# Fitting a minibinder to a HicB antitoxin

A methionine lies on one strand of the target's β-sheet, with aromatic and charged side chains for neighbors. The target is a HicB family antitoxin from Campylobacterales, and the design is a minibinder of 77 residues.

Target sequence: MKKDLNYYLNLPYEIIVKKLTKEEGGGYFARYKDYPYVMGDGESEAEAIADVKEAFKFVIQTDLERGDFIREPETKTIRVNISLPKSLLEAIDKVASNRSAFLANAASRALAGQR

Starting binder: MEEVEKKIKEYVKELEKVLSGIPGVKPKIKLFPVEDDDKLVYFLIIKISIEVDGKIIKYQVNLYVENGKFKWLFFRR

Structure prediction before any mutation:
Amino acid sequence: MKKDLNYYLNLPYEIIVKKLTKEEGGGYFARYKDYPYVMGDGESEAEAIADVKEAFKFVIQTDLERGDFIREPETKTIRVNISLPKSLLEAIDKVASNRSAFLANAASRALAGQR
Amino acid sequence: MEEVEKKIKEYVKELEKVLSGIPGVKPKIKLFPVEDDDKLVYFLIIKISIEVDGKIIKYQVNLYVENGKFKWLFFRR
Repeated sequence: MKKDLNYYLNLPYEIIVKKLTKEEGGGYFARYKDYPYVMGDGESEAEAIADVKEAFKFVIQTDLERGDFIREPETKTIRVNISLPKSLLEAIDKVASNRSAFLANAASRALAGQR
Repeated sequence: MEEVEKKIKEYVKELEKVLSGIPGVKPKIKLFPVEDDDKLVYFLIIKISIEVDGKIIKYQVNLYVENGKFKWLFFRR
């Protein structure tokens, strides 16, 4: 099955909405949880959500055209066994409460290839 | 990071001043912090509305600042 634009637009990505202070510029800010740099804004929550969805569509279209990796929302996790340097794991444990979440986020950011 | 925030705010104010001085051009700029993996990242949303012959053309640029450096996200209309 080929994953096209409609495939990604119908995945259950989470959208986070925040009301901005006057000093921040006012209105509302929205972003995709799994694409933290895909953002939109508006003078209402609904407007911000519509705006970020348009931004997301554009990003996915661009990634599909380039053949770039497209992060999917977490729906299920798979348990895997991996071997990593002990010192790396110890360093991760010192800064993260959830080792698996830390690694997944780091890998996702590296795979996105942002410049 | 407080010094970087001050510089960003200064750049944003100057940019807004320059754009506002162009007839028919109205900038709207949002600058705010977001915590990402225990780091404070500043997001910058620049919207520019340009009126030409009674028509309005809108542009948007999304940027962020990480580790004191501007990073480009995307340009859209």

All structures and binding effects described here are predicted by calculation, not measured in a laboratory. Each candidate changes the parent, the best design so far, and replaces it only by doing better.

## The binder's third and fourth strands

The first candidate is F75V, in the binder's fourth strand. The starting design has no reliable placement on the target, so F75 has no known partners. Predicted binding is essentially unchanged, and the placement stays uncertain.

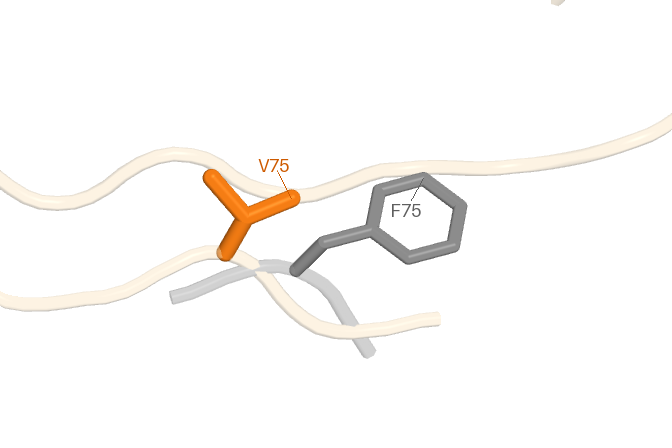
F75V, with no target residue near enough to draw; close-ups show the old side chain in gray, the new in orange and the target in blue. Dashes in these pictures mark polar contacts in a single prediction; only those that persist from model to model count as bonds in the text.

Y64F removes a hydroxyl from the third strand, where contacts are equally undefined. The calculation has no real preference, and the binder remains unsettled.

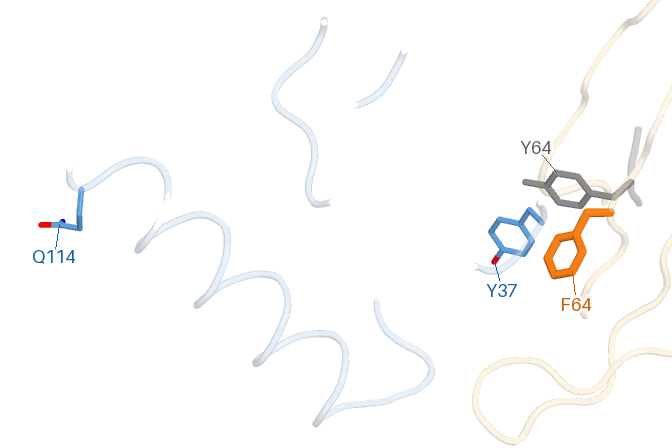
Y64F, with target Y37 and Q114.

F75R replaces the ring at position 75 with a long, positively charged side chain. This candidate is a better predicted binder and becomes the parent. A defined pose emerges, in which R75 forms a salt bridge with target D51 and lies against A55 and F58. Arginine probably suits this helix because it offers a hydrocarbon stem to the nonpolar residues and a charged tip to the acid.

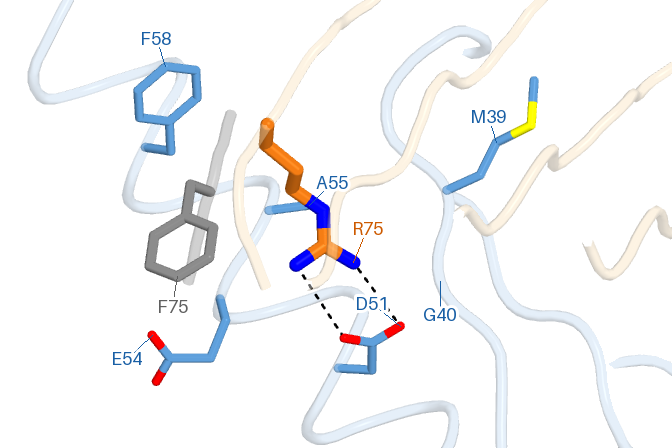
F75R, with target M39, G40, D51, E54, A55 and F58.

R77M changes the binder's terminal residue, which forms salt bridges with target D41 and D51. Predicted binding holds about level, so the parent stays. Methionine only grazes D51, suggesting that these bridges add little, as is common for exposed charge pairs.

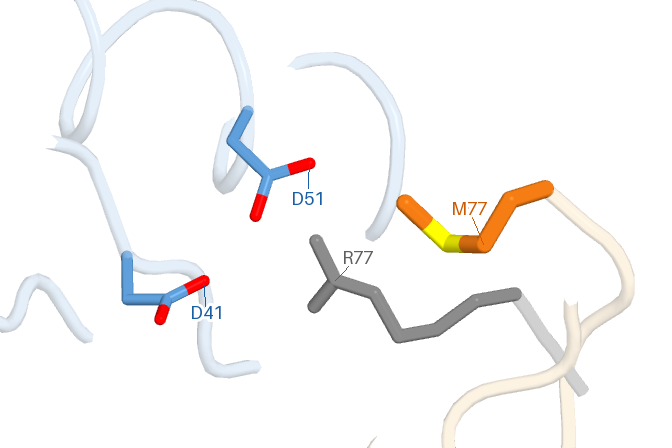
R77M, with target D41 and D51.

K71M takes the charge off a lysine that rests against target Y37. The calculation treats the two about equally. M71 keeps the contact, although binder Y64 loses its own with Y37. The lysine probably touches the ring through its carbon chain, which methionine can mimic.

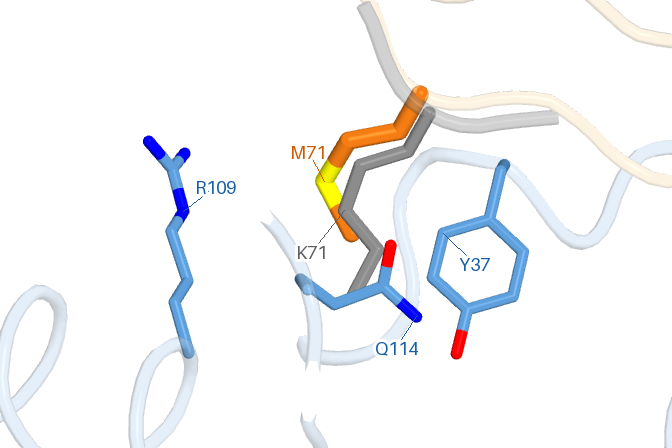
K71M, with target Y37, R109 and Q114, and the old binder laid onto the new pose.

L63E puts an acid in the third strand, where leucine just brushes target M39. The change is predicted to weaken binding. E63 still brushes M39, but the pose moves. Binder K28 gains a salt bridge to target E43 and binder P33 a backbone hydrogen bond to K18, while binder F32, N62 and K71 lose contacts with K18, the M39 backbone and Y37, respectively. The leucine may support the binder's own fold.

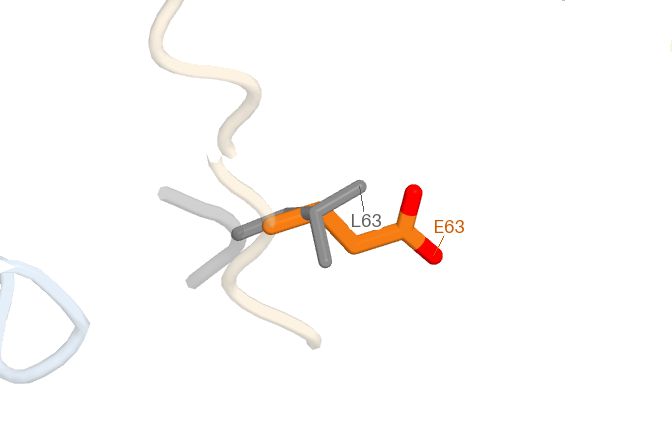
L63E, with the old binder laid onto the new pose and no target residue near enough to draw.

Y64F returns, now in a parent whose Y64 sits against target P36 and Y37. It makes no appreciable difference to predicted binding and is not kept. F64 touches the same residues, so the ring appears sufficient without its hydroxyl.

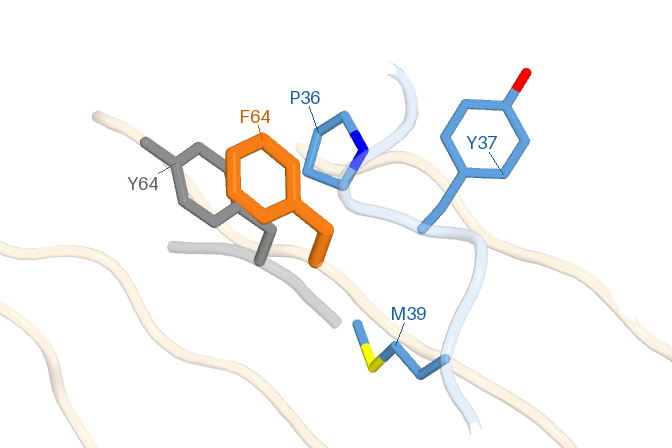
Y64F, with target P36, Y37 and M39.

## Around the target's M39 strand

N62A shortens a binder asparagine that hydrogen-bonds to the backbone of target Y37 and M39 and also touches M39. The result is a far poorer predicted binder, with no dependable pose. Asparagine's amide can both donate and accept hydrogen bonds, whereas alanine's methyl can do neither. Those backbone bonds likely hold the binder in register.

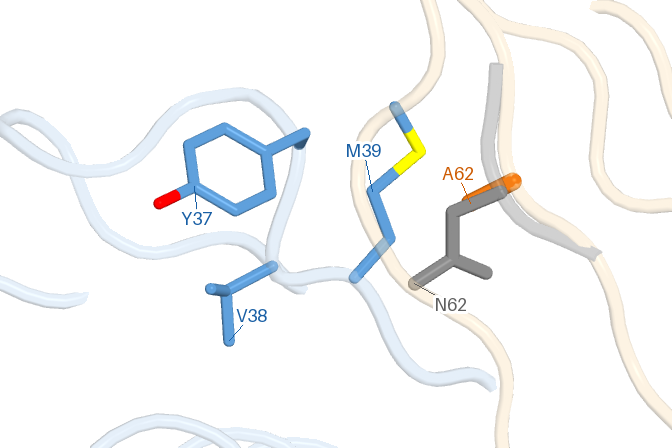
N62A, laid onto the parent's pose, with target Y37, V38 and M39.

I45F/E66D/R75I alters three binder positions. I45 contacts target F29, M39 and G40, E66 has no consistent partner, and R75 spans D51, A55 and F58. The calculation disfavors the combination, and the pose becomes uncertain. Losing the arginine that first settled the binder is a plausible cause, as is crowding by F45, but the effects cannot be separated.

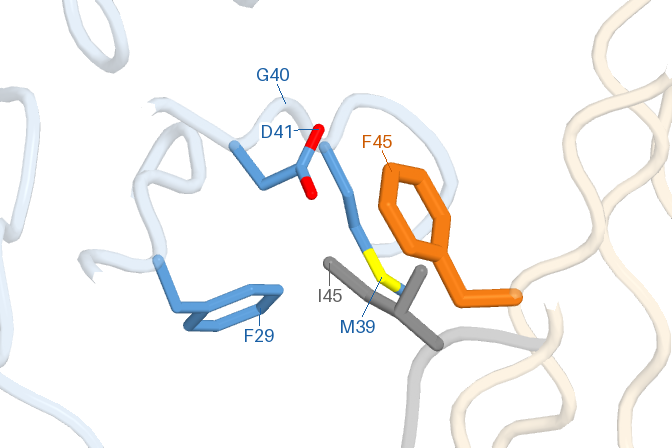
I45F, with target F29, M39, G40 and D41.

F74Y adds a hydroxyl to a fourth-strand ring that only skims target F58. Binding is predicted to weaken. Y74 has no lasting contact, and the binder shifts. Its K28 and K30 pair with target E43 and its V34 meets R31, but its F32, F43 and K47 lose K18, R31 and D41, respectively. The local contacts do not explain the movement.

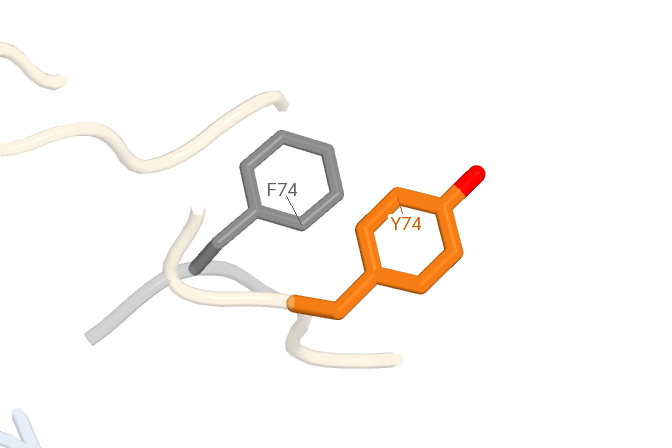
F74Y, with no target residue near enough to draw.

F43H/N62P changes both the binder ring that covers target F29, R31 and M39 and the asparagine that bonds to the target backbone. This pair is strongly disfavored by the calculation, and no reliable placement survives. Proline lacks the side-chain amide and tends to disrupt strands. Given N62A, it could account for the loss alone, leaving histidine's effect unknown.

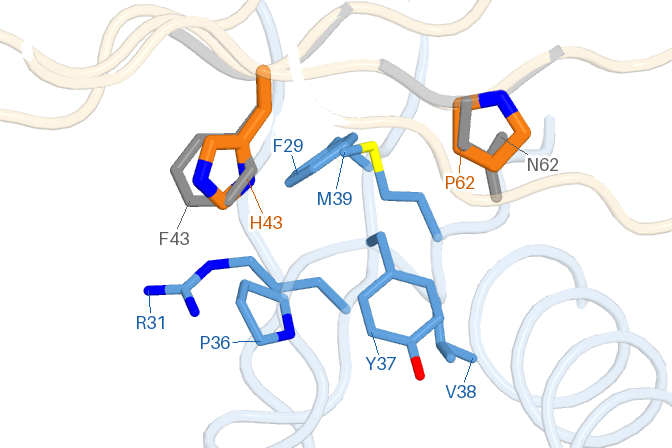
F43H/N62P, laid onto the parent's pose, with target F29, R31, P36, Y37, V38 and M39.

## The binder's first and second strands

F32L trims a first-strand side chain that touches target K18, L20, E24 and F29. The change is predicted to strengthen binding and is carried forward. L32 keeps all these partners except E24. Elsewhere, binder K9 gains a salt bridge to target E23, and binder R77 loses its bridge to D41. Leucine may simply fit more comfortably beside L20 and F29.

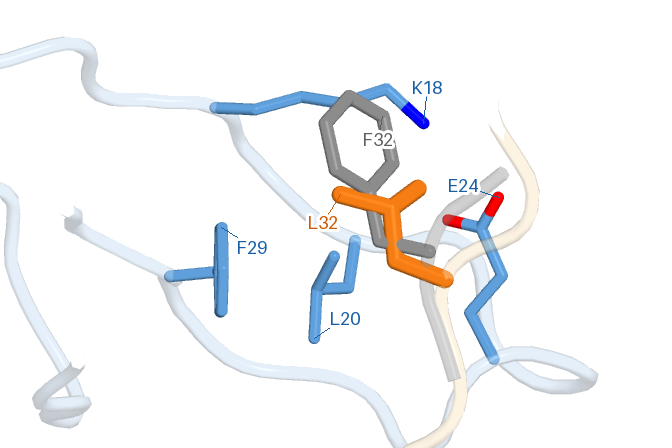
F32L, with target K18, L20, E24 and F29.

F43L/L44W changes neighbors in the second strand. In this parent, F43 reaches target F29, R31, P36 and M39, while L44 makes only glancing contact with M39. The candidate is a poorer predicted binder. L43 no longer reaches R31 or P36, and W44 adds no contact. Binder K9 also loses target E23, and binder R75 loses F58. Reduced coverage at 43 may be responsible, though the bulky tryptophan could contribute.

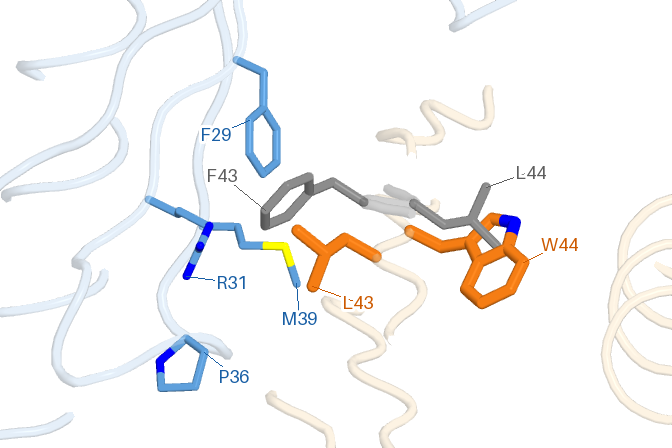
F43L/L44W, with target F29, R31, P36 and M39.

Next comes L31F/D36E/I45L. Binder L31 makes a backbone-to-backbone hydrogen bond with target E24, D36 has no regular partner, and I45 lies on F29, M39 and G40. Together the changes give a much better predicted binder, which becomes the parent.

F31 retains the backbone bond, E36 forms a salt bridge with target R31, and L45 extends its contact to D41. Binder R77 regains D41, while binder K9 and L32 lose E23 and K18, respectively. Glutamate's extra carbon plausibly brings its charge within reach, and leucine's branching may fit the sheet better, but no single change can be credited.

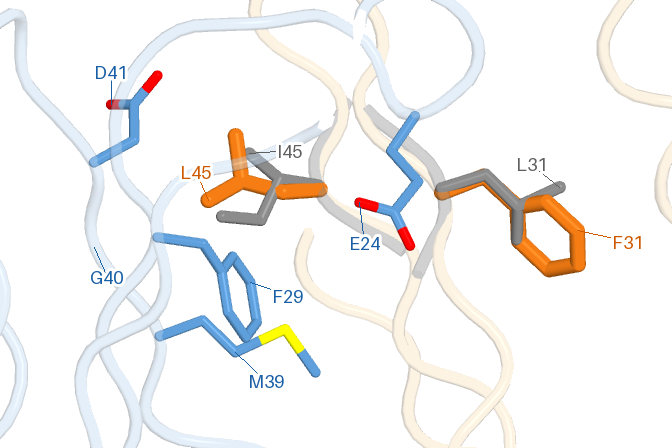
I45L and L31F, with target E24, F29, M39, G40 and D41.

## The edges of the interface

E66L/K71Y replaces a binder glutamate that has no steady partner and the lysine beside target Y37. The calculation favors the parent over this candidate. L66 finds no partner either, while Y71 touches Y37 and R109. Binder K9 regains target E23, and binder K39 hydrogen-bonds to the backbone of V95. These added contacts do not explain the decline, though an exposed leucine at 66 may carry a cost.

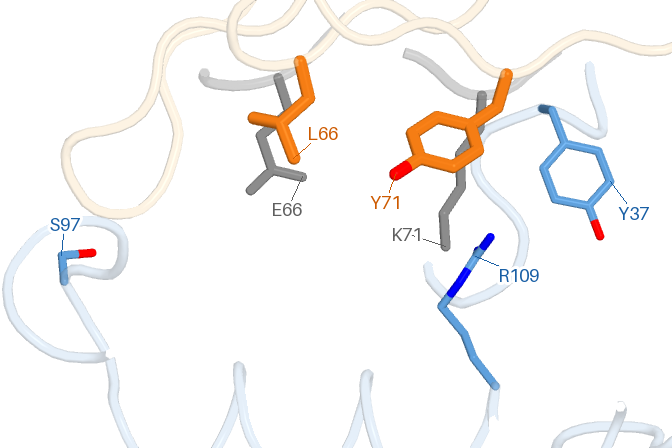
K71Y/E66L, with target Y37, S97 and R109.

P27Y/K47V changes a first-strand proline with no persistent target contact and a lysine that lies against target D41 and forms a salt bridge with it. The pair is predicted to strengthen binding, and both changes are kept. Y27 stays clear of the target, and V47 only grazes D41. Binder K28 now bridges to D41 and binder R77 hydrogen-bonds to its backbone, while binder K30 loses target G25. Tyrosine and valine both suit β-strands, so the benefit may come through the binder's shape.

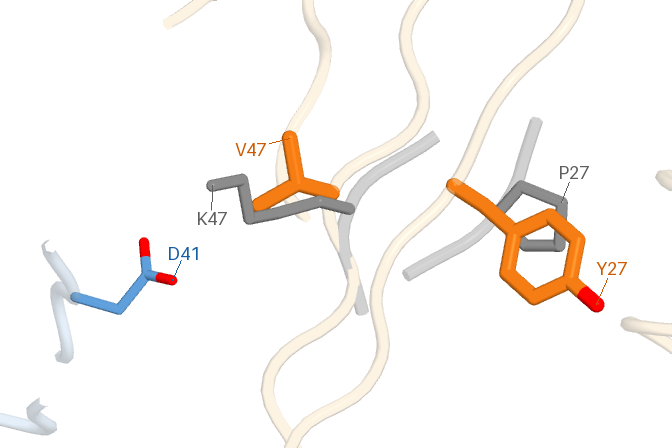
K47V/P27Y, with target D41.

R75K swaps positive side chains at the position facing target D51, A55 and F58. Predicted binding is about the same, and the parent is retained. K75 keeps the nonpolar contacts without the D51 salt bridge, and binder R77 loses its bond to the D41 backbone. That particular salt bridge thus seems dispensable in this parent.

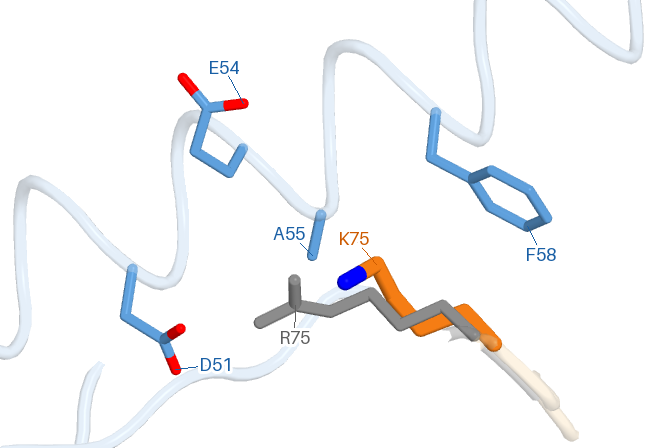
R75K, with target D51, E54, A55 and F58.

## The assembled interface

The best design carries P27Y/L31F/F32L/D36E/I45L/K47V/F75R. It is a far better predicted binder than the start, and its interface is modelled with confidence.

Final binder: MEEVEKKIKEYVKELEKVLSGIPGVKYKIKFLPVEEDDKLVYFLLIVISIEVDGKIIKYQVNLYVENGKFKWLFRRR

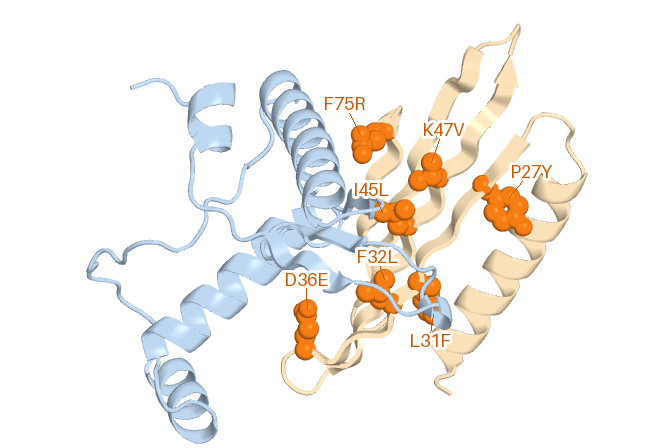
The whole final complex, with the target pale blue, the binder pale orange and side chains that differ from the start as orange spheres.

## What this target wants

At the center, the predictions favor asparagine at binder position 62, bonding to the backbone of target Y37 and M39, with binder Q60 also bonding to the M39 backbone. Around it they favor nonpolar cover for target L20, F29 and M39, supplied by binder L32, F43 and L45. Binder position 64 accepts tyrosine or phenylalanine against target P36 and Y37, and position 71 accepts lysine or methionine.

Against the target's helix, the predictions favor a long, basic side chain at binder position 75, beside L73, which touches target F58 and V59. At the rim, binder E36 pairs with target R31, binder F31 bonds to the E24 backbone, and binder K28, K30 and R77 surround D41, though R77 proved replaceable in an earlier parent.

The calculations argue against removing N62, placing an acid at binder position 63 or adding a hydroxyl at 74, even though the last two positions hardly meet the target. Replacing F43 also fares poorly, but only combined changes test it. Extra contacts alone do not ensure a better prediction.